Minibinder design against a Bacillota type I restriction enzyme R protein N-terminal domain-containing protein

Target sequence (possibly one domain of the protein): MNLYQIKRRINIAIDTLRVNDNYLLINDVNERSIAHKLAVYMEQTFGRDYDIDCEYNRNSGDIKKIKMLVAKWVELYNPSVIIEDDMLSGILVEKTVFPDIIVHKRGNPDENLLVIEVKKSTSSVNVDFDIEKLKCYTEPGNKLNYKYGAFIKFHTSTEQYQSPDIRYFKRGKEISAK

Starting minibinder, 77 residues: MNKEEQEEQIEIFEELKIQYKAGSLNKKVSKKILSLKFNYVESPLKNPDKVDETFDKPKARKLLREMKKFKKYLDSQ

The site was a mostly helical surface of the target. On binder helix 1, Glu11 and Glu15 formed salt bridges with target Arg8, and Glu15 also lay against target Ile12. Binder Gln19 and the loop residue Ser24 reached target Thr45 and Gln44, while binder helix 2 covered target Asp15, Arg18 and Val19. All structures and outcomes here were computed from models of the interface, not measured.

1. The first candidate was Ile12Tyr/Gln19Ser/Leu36Gln. Binder Ile12 had touched target Asn11, Gln19 had hydrogen-bonded to the backbone of target Thr45, and Leu36 had rested on target Arg18. The mutations were predicted to destabilize the complex strongly relative to the start. The binder could not be placed reliably, leaving the cause unclear.

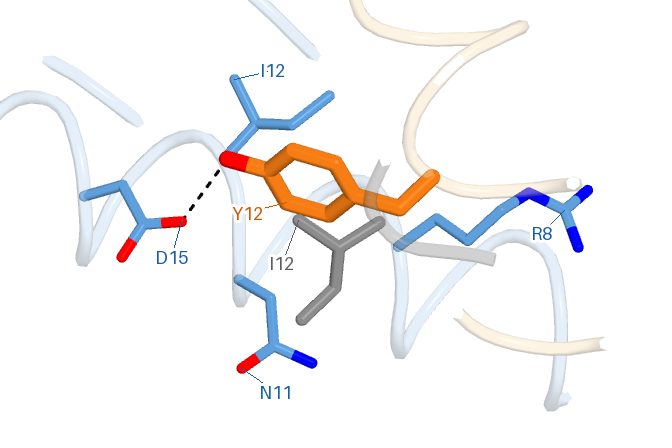
Ile12Tyr, with the old side chain in gray, the new one in orange, and target Arg8, Asn11, Ile12 and Asp15 in blue. Dashes in these pictures mark polar contacts in a single prediction; the description keeps to bonds found in a majority of the models.

2. Gln19Asn/Lys32Ile/Ile33Asn, also made from the start, changed the residues that met target Thr45, Val19 and Asp15, respectively. The predicted complex was far less stable, with no dependable binding position. Shortening Gln19 or making Ile33 polar may have removed useful packing.

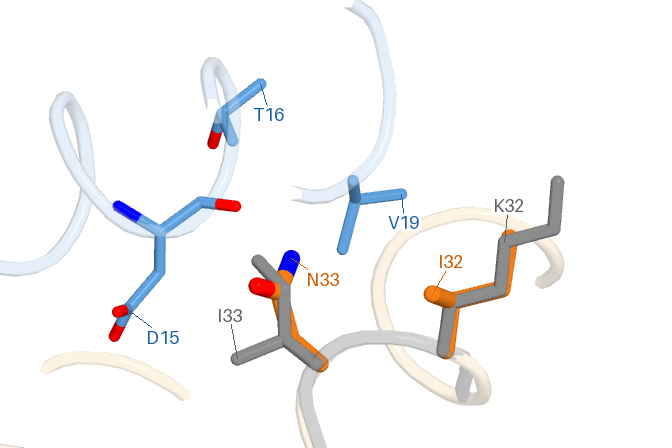
Ile33Asn and Lys32Ile overlaid on the earlier design's pose, beside target Asp15, Thr16 and Val19.

3. Next came Glu7Gln/Gln19Leu/Ser24Asn. Binder Glu7 had no lasting contact, while Gln19 and Ser24 had hydrogen-bonded to the target backbone at Thr45 and Gln44. This candidate was predicted to stabilize the complex and became the best design so far, with all three mutations carried forward. Leu19 gave up the hydrogen bond but nestled against target Ile12 and Thr45, and Asn24 kept the bond to target Gln44. Binder Glu15 gained a salt bridge to target Arg9, Val29 met target Thr16, and Lys37 hydrogen-bonded to target Asn11, although Glu11 lost its packing against target Arg8. Covering the hydrophobic target Ile12 with leucine plausibly helped, but no mutation was tested alone.

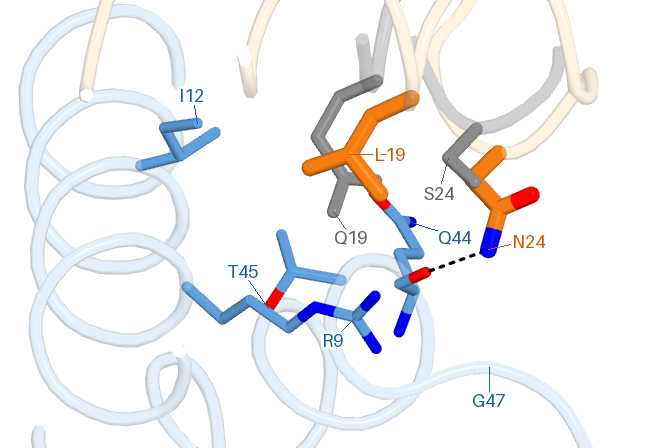
Gln19Leu and Ser24Asn with target Arg9, Ile12, Gln44 and Thr45.

4. Glu8Leu/Leu36Phe replaced a glutamate with no steady partner and a leucine lying against target Arg18 and Val19. Strong destabilization was predicted relative to the best design so far. The binder's placement was too uncertain for contacts to explain why.

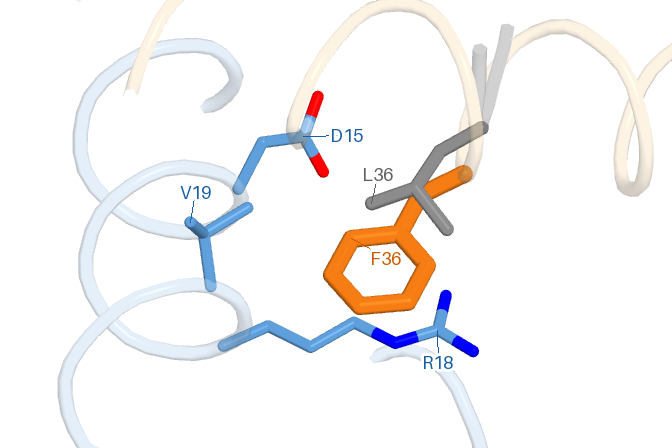
Leu36Phe with target Asp15, Arg18 and Val19.

5. Glu8Leu/Glu11Met/Leu36Asp altered the same two positions along with binder Glu11, a salt-bridge partner of target Arg8. It was predicted to destabilize the complex greatly. Leu8 grazed target Asn11, Met11 lay against target Tyr4 and Arg8, and Asp36 formed a salt bridge with target Arg18. Binder Leu16 and Leu25 reached target Ile12, while Lys37 lost its hydrogen bond. The new contacts apparently did not repay the losses, which included the nonpolar cover that Leu36 gave target Val19.

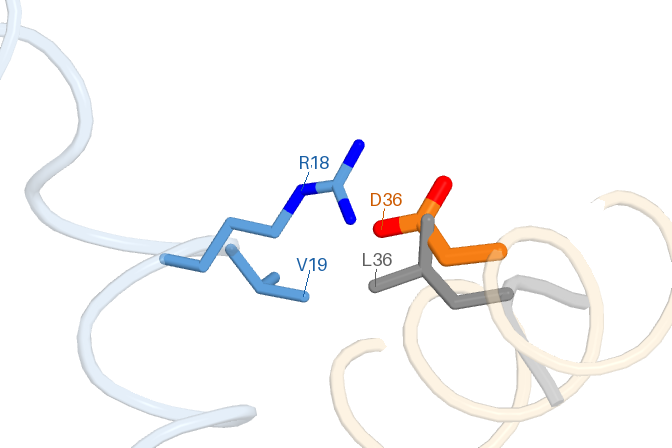
Leu36Asp with target Arg18 and Val19.

6. In Glu8Leu/Asn24Ser/Val29Thr, the mutation at the unpartnered Glu8 accompanied changes to Asn24, bonded to target Gln44, and Val29, touching target Thr16. The complex was predicted to be much less stable, and no trustworthy arrangement emerged. Serine had made the same backbone bond in the starting design, so Leu8 or the more polar Thr29 seemed likelier causes.

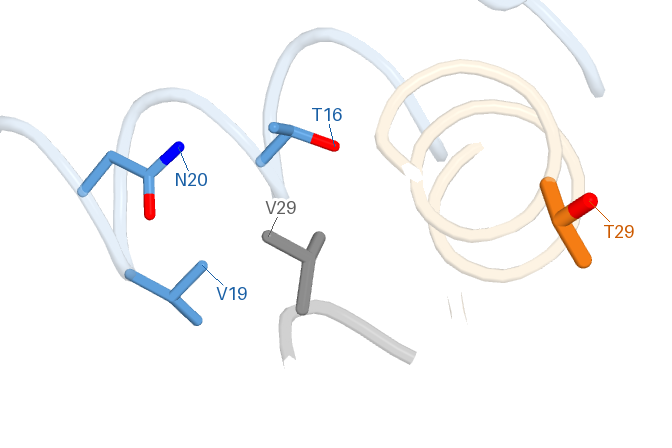
Val29Thr overlaid on the earlier design's pose, near target Thr16, Val19 and Asn20.

7. Glu8Asp/Lys32Met shortened the unpartnered glutamate and replaced a lysine resting on target Val19. The pair was predicted to destabilize the complex. Asp8 still had no steady partner and Met32 still touched target Val19, so the contacts did not explain the decline.

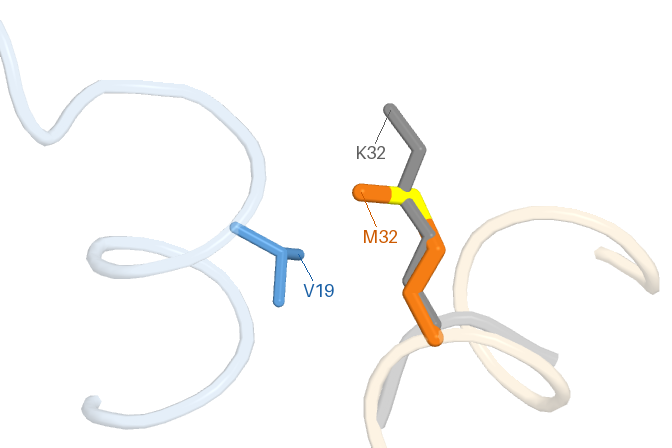
Lys32Met with target Val19.

8. Ile33Gln/Leu36Glu changed helix 2, where Ile33 had touched target Asp15, Thr16 and Val19, and Leu36 had covered target Arg18 and Val19. Predicted stability fell sharply. No reliable pose was found, but two polar side chains probably suited the surface around target Val19 poorly, since burying polar groups costs their bonds to water.

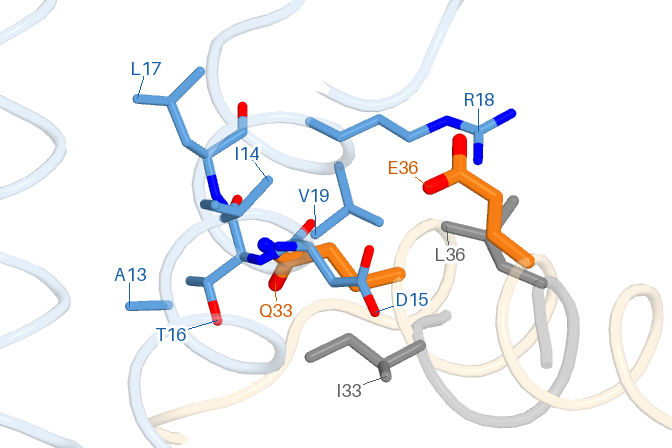
Ile33Gln and Leu36Glu overlaid on the earlier design's pose, along target Ala13 through Val19.

9. Glu15Ala/Leu19Val/Leu36Val shortened three side chains. Binder Glu15 had bridged target Arg8 and Arg9 and touched target Ile12, Leu19 had met target Ile12 and Thr45, and Leu36 had met target Arg18 and Val19. The set was predicted to destabilize the complex severely. The binding position was unresolved, perhaps because the salt bridges were gone and the valines had less reach.

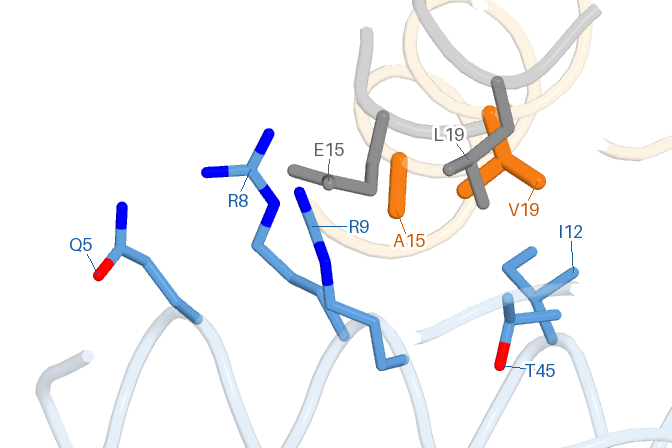
Glu15Ala and Leu19Val with target Arg8, Arg9, Ile12 and Thr45.

10. Glu5Tyr/Glu8Arg/Val29Leu replaced two glutamates without lasting contacts and the valine beside target Thr16. A large loss of stability was predicted, and the binder had no clear placement. An arginine at binder position 8 might have repelled target Arg8, or Leu29 might have crowded the interface.

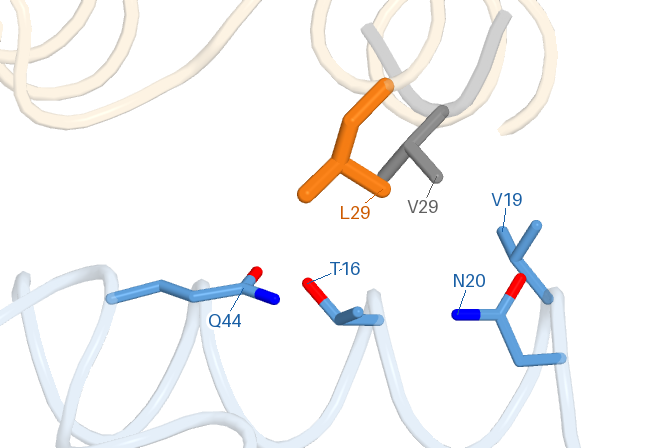
Val29Leu with target Thr16, Val19, Asn20 and Gln44.

11. Glu8Asp/Ile12Met changed the unpartnered Glu8 and the binder isoleucine touching target Asn11. The prediction was a less stable complex. Met12 spread across target Arg8, Asn11 and Ile12, and binder Leu25 also reached target Ile12, while Asp8 stayed free. However, binder Glu15 lost contact with target Ile12 and Lys37 lost its bond to target Asn11, suggesting that methionine may have displaced its neighbors. Asp8, shared with candidate 7, could also have contributed.

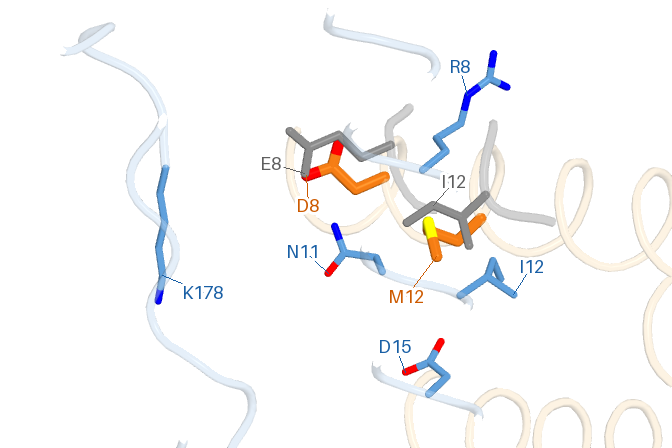
Ile12Met and Glu8Asp with target Arg8, Asn11, Ile12, Asp15 and Lys178.

12. Lys32Met/Leu36Tyr replaced two residues that touched target Val19, the leucine also meeting target Arg18. Predicted stability was essentially unchanged, and the mutations were not kept. Both new side chains preserved those contacts, and binder Leu25 reached target Ile12. Position 36 thus appeared to have room for an aromatic ring, which cast some suspicion on Glu8Leu in candidate 4.

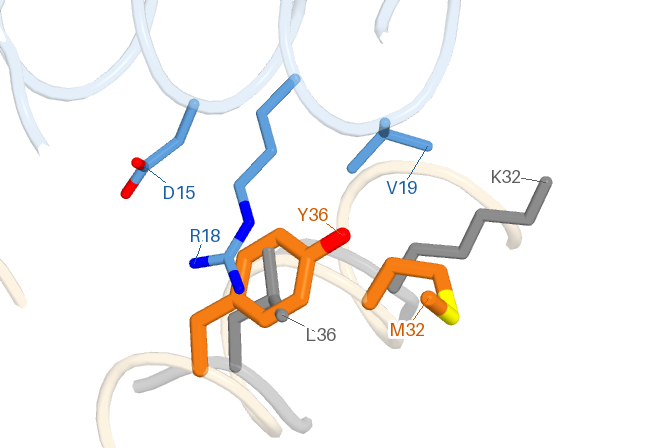
Leu36Tyr and Lys32Met with target Asp15, Arg18 and Val19.

13. Glu11Gly/Leu36Trp exchanged a glutamate paired with target Arg8 and the leucine over target Arg18 and Val19. The pair was predicted to stabilize the complex, and both mutations entered the best design so far. Trp36 kept the leucine's contacts and extended to target Asp15. Gly11 only brushed target Arg8, which now formed a salt bridge with binder Glu8 and lost the one with Glu15. Binder Leu25 again met target Ile12. The broad indole ring may have covered the target helix more fully, though its effect could not be separated from the rearranged charge pairs.

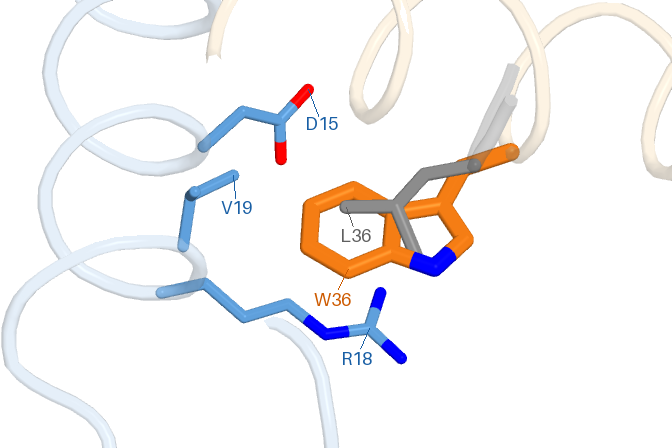
Leu36Trp with target Asp15, Arg18 and Val19.

14. Ile33Tyr/Trp36Gln was built on that design, in which Ile33 touched target Asp15 and Trp36 spanned target Asp15, Arg18 and Val19. The complex was predicted to be strongly destabilized, with no credible binding geometry. Glutamine likely could not replace the ring's packing, and tyrosine may have been too bulky at position 33.

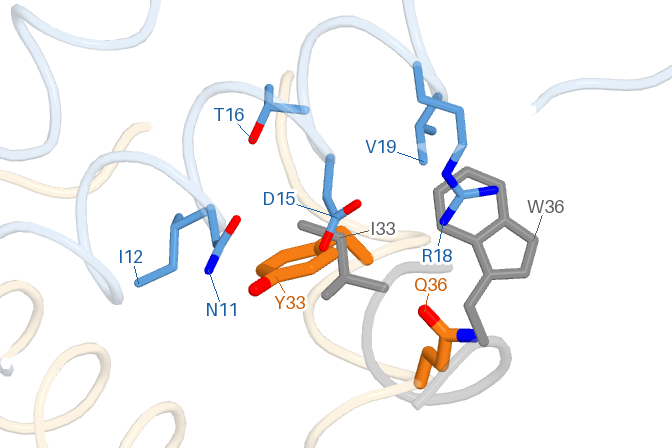
Ile33Tyr and Trp36Gln with target Asp15, Thr16, Arg18 and Val19.

15. Ile12Leu/Lys37His changed an isoleucine against target Arg8 and Asn11, and a lysine that hydrogen-bonded to target Asn11 and paired with target Asp15. These mutations were predicted to destabilize the complex greatly. The new contacts were uncertain, but histidine, shorter and mostly neutral, would be unlikely to preserve the salt bridge.

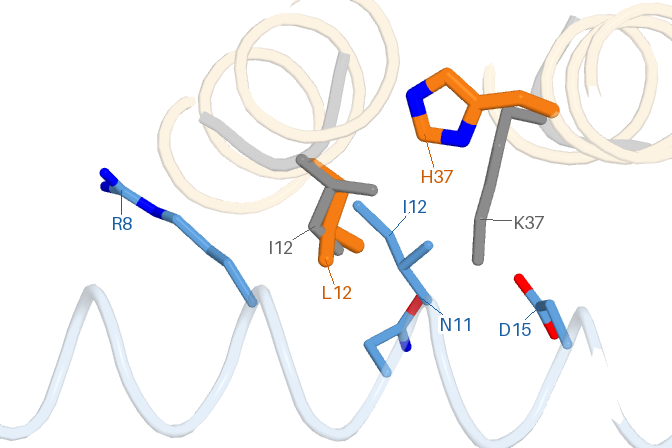
Ile12Leu and Lys37His overlaid on the earlier design's pose, with target Arg8, Asn11, Ile12 and Asp15.

The best design overall was candidate 13, carrying Glu7Gln/Glu11Gly/Gln19Leu/Ser24Asn/Leu36Trp. Its interface was modelled with confidence, and its complex was predicted to be far more stable than the starting one.

Final sequence: MNKEEQQEQIGIFEELKILYKAGNLNKKVSKKILSWKFNYVESPLKNPDKVDETFDKPKARKLLREMKKFKKYLDSQ

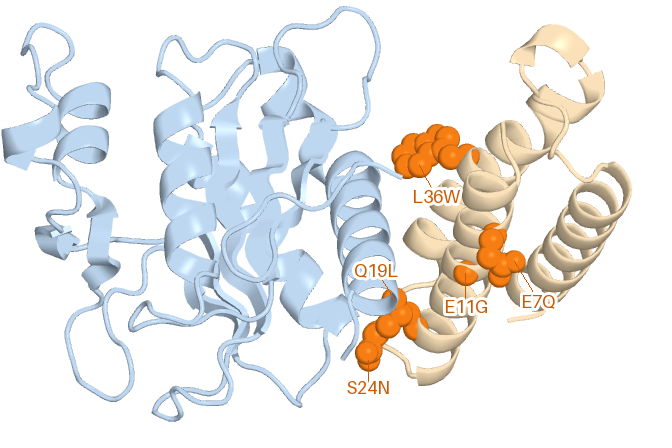
The final complex, with the target in pale blue, the binder in pale orange, and side chains that differ from the start as orange spheres.

The predictions favored nonpolar cover over target Ile12 and Val19, bordered by complementary charges. On binder helix 1 and the following loop, this meant Leu19 and Leu25 against target Ile12, Glu8 and Glu15 paired with target Arg8 and Arg9, an isoleucine at position 12 beside target Asn11, and a small polar residue at 24 bonding to the backbone of target Gln44. On helix 2, it meant Val29 against target Thr16, a long side chain at 32 over target Val19, Ile33 and a large nonpolar face such as Trp36 across target Asp15, Arg18 and Val19, and Lys37 reaching target Asn11 and Asp15.

The predictions disfavored candidates with small or nonaromatic polar residues at binder position 36, shorter side chains at 19, or replacements of binder Glu8, Ile12, Glu15, Val29, Ile33 or Lys37. Because every candidate combined mutations, these preferences for individual positions remained inferences.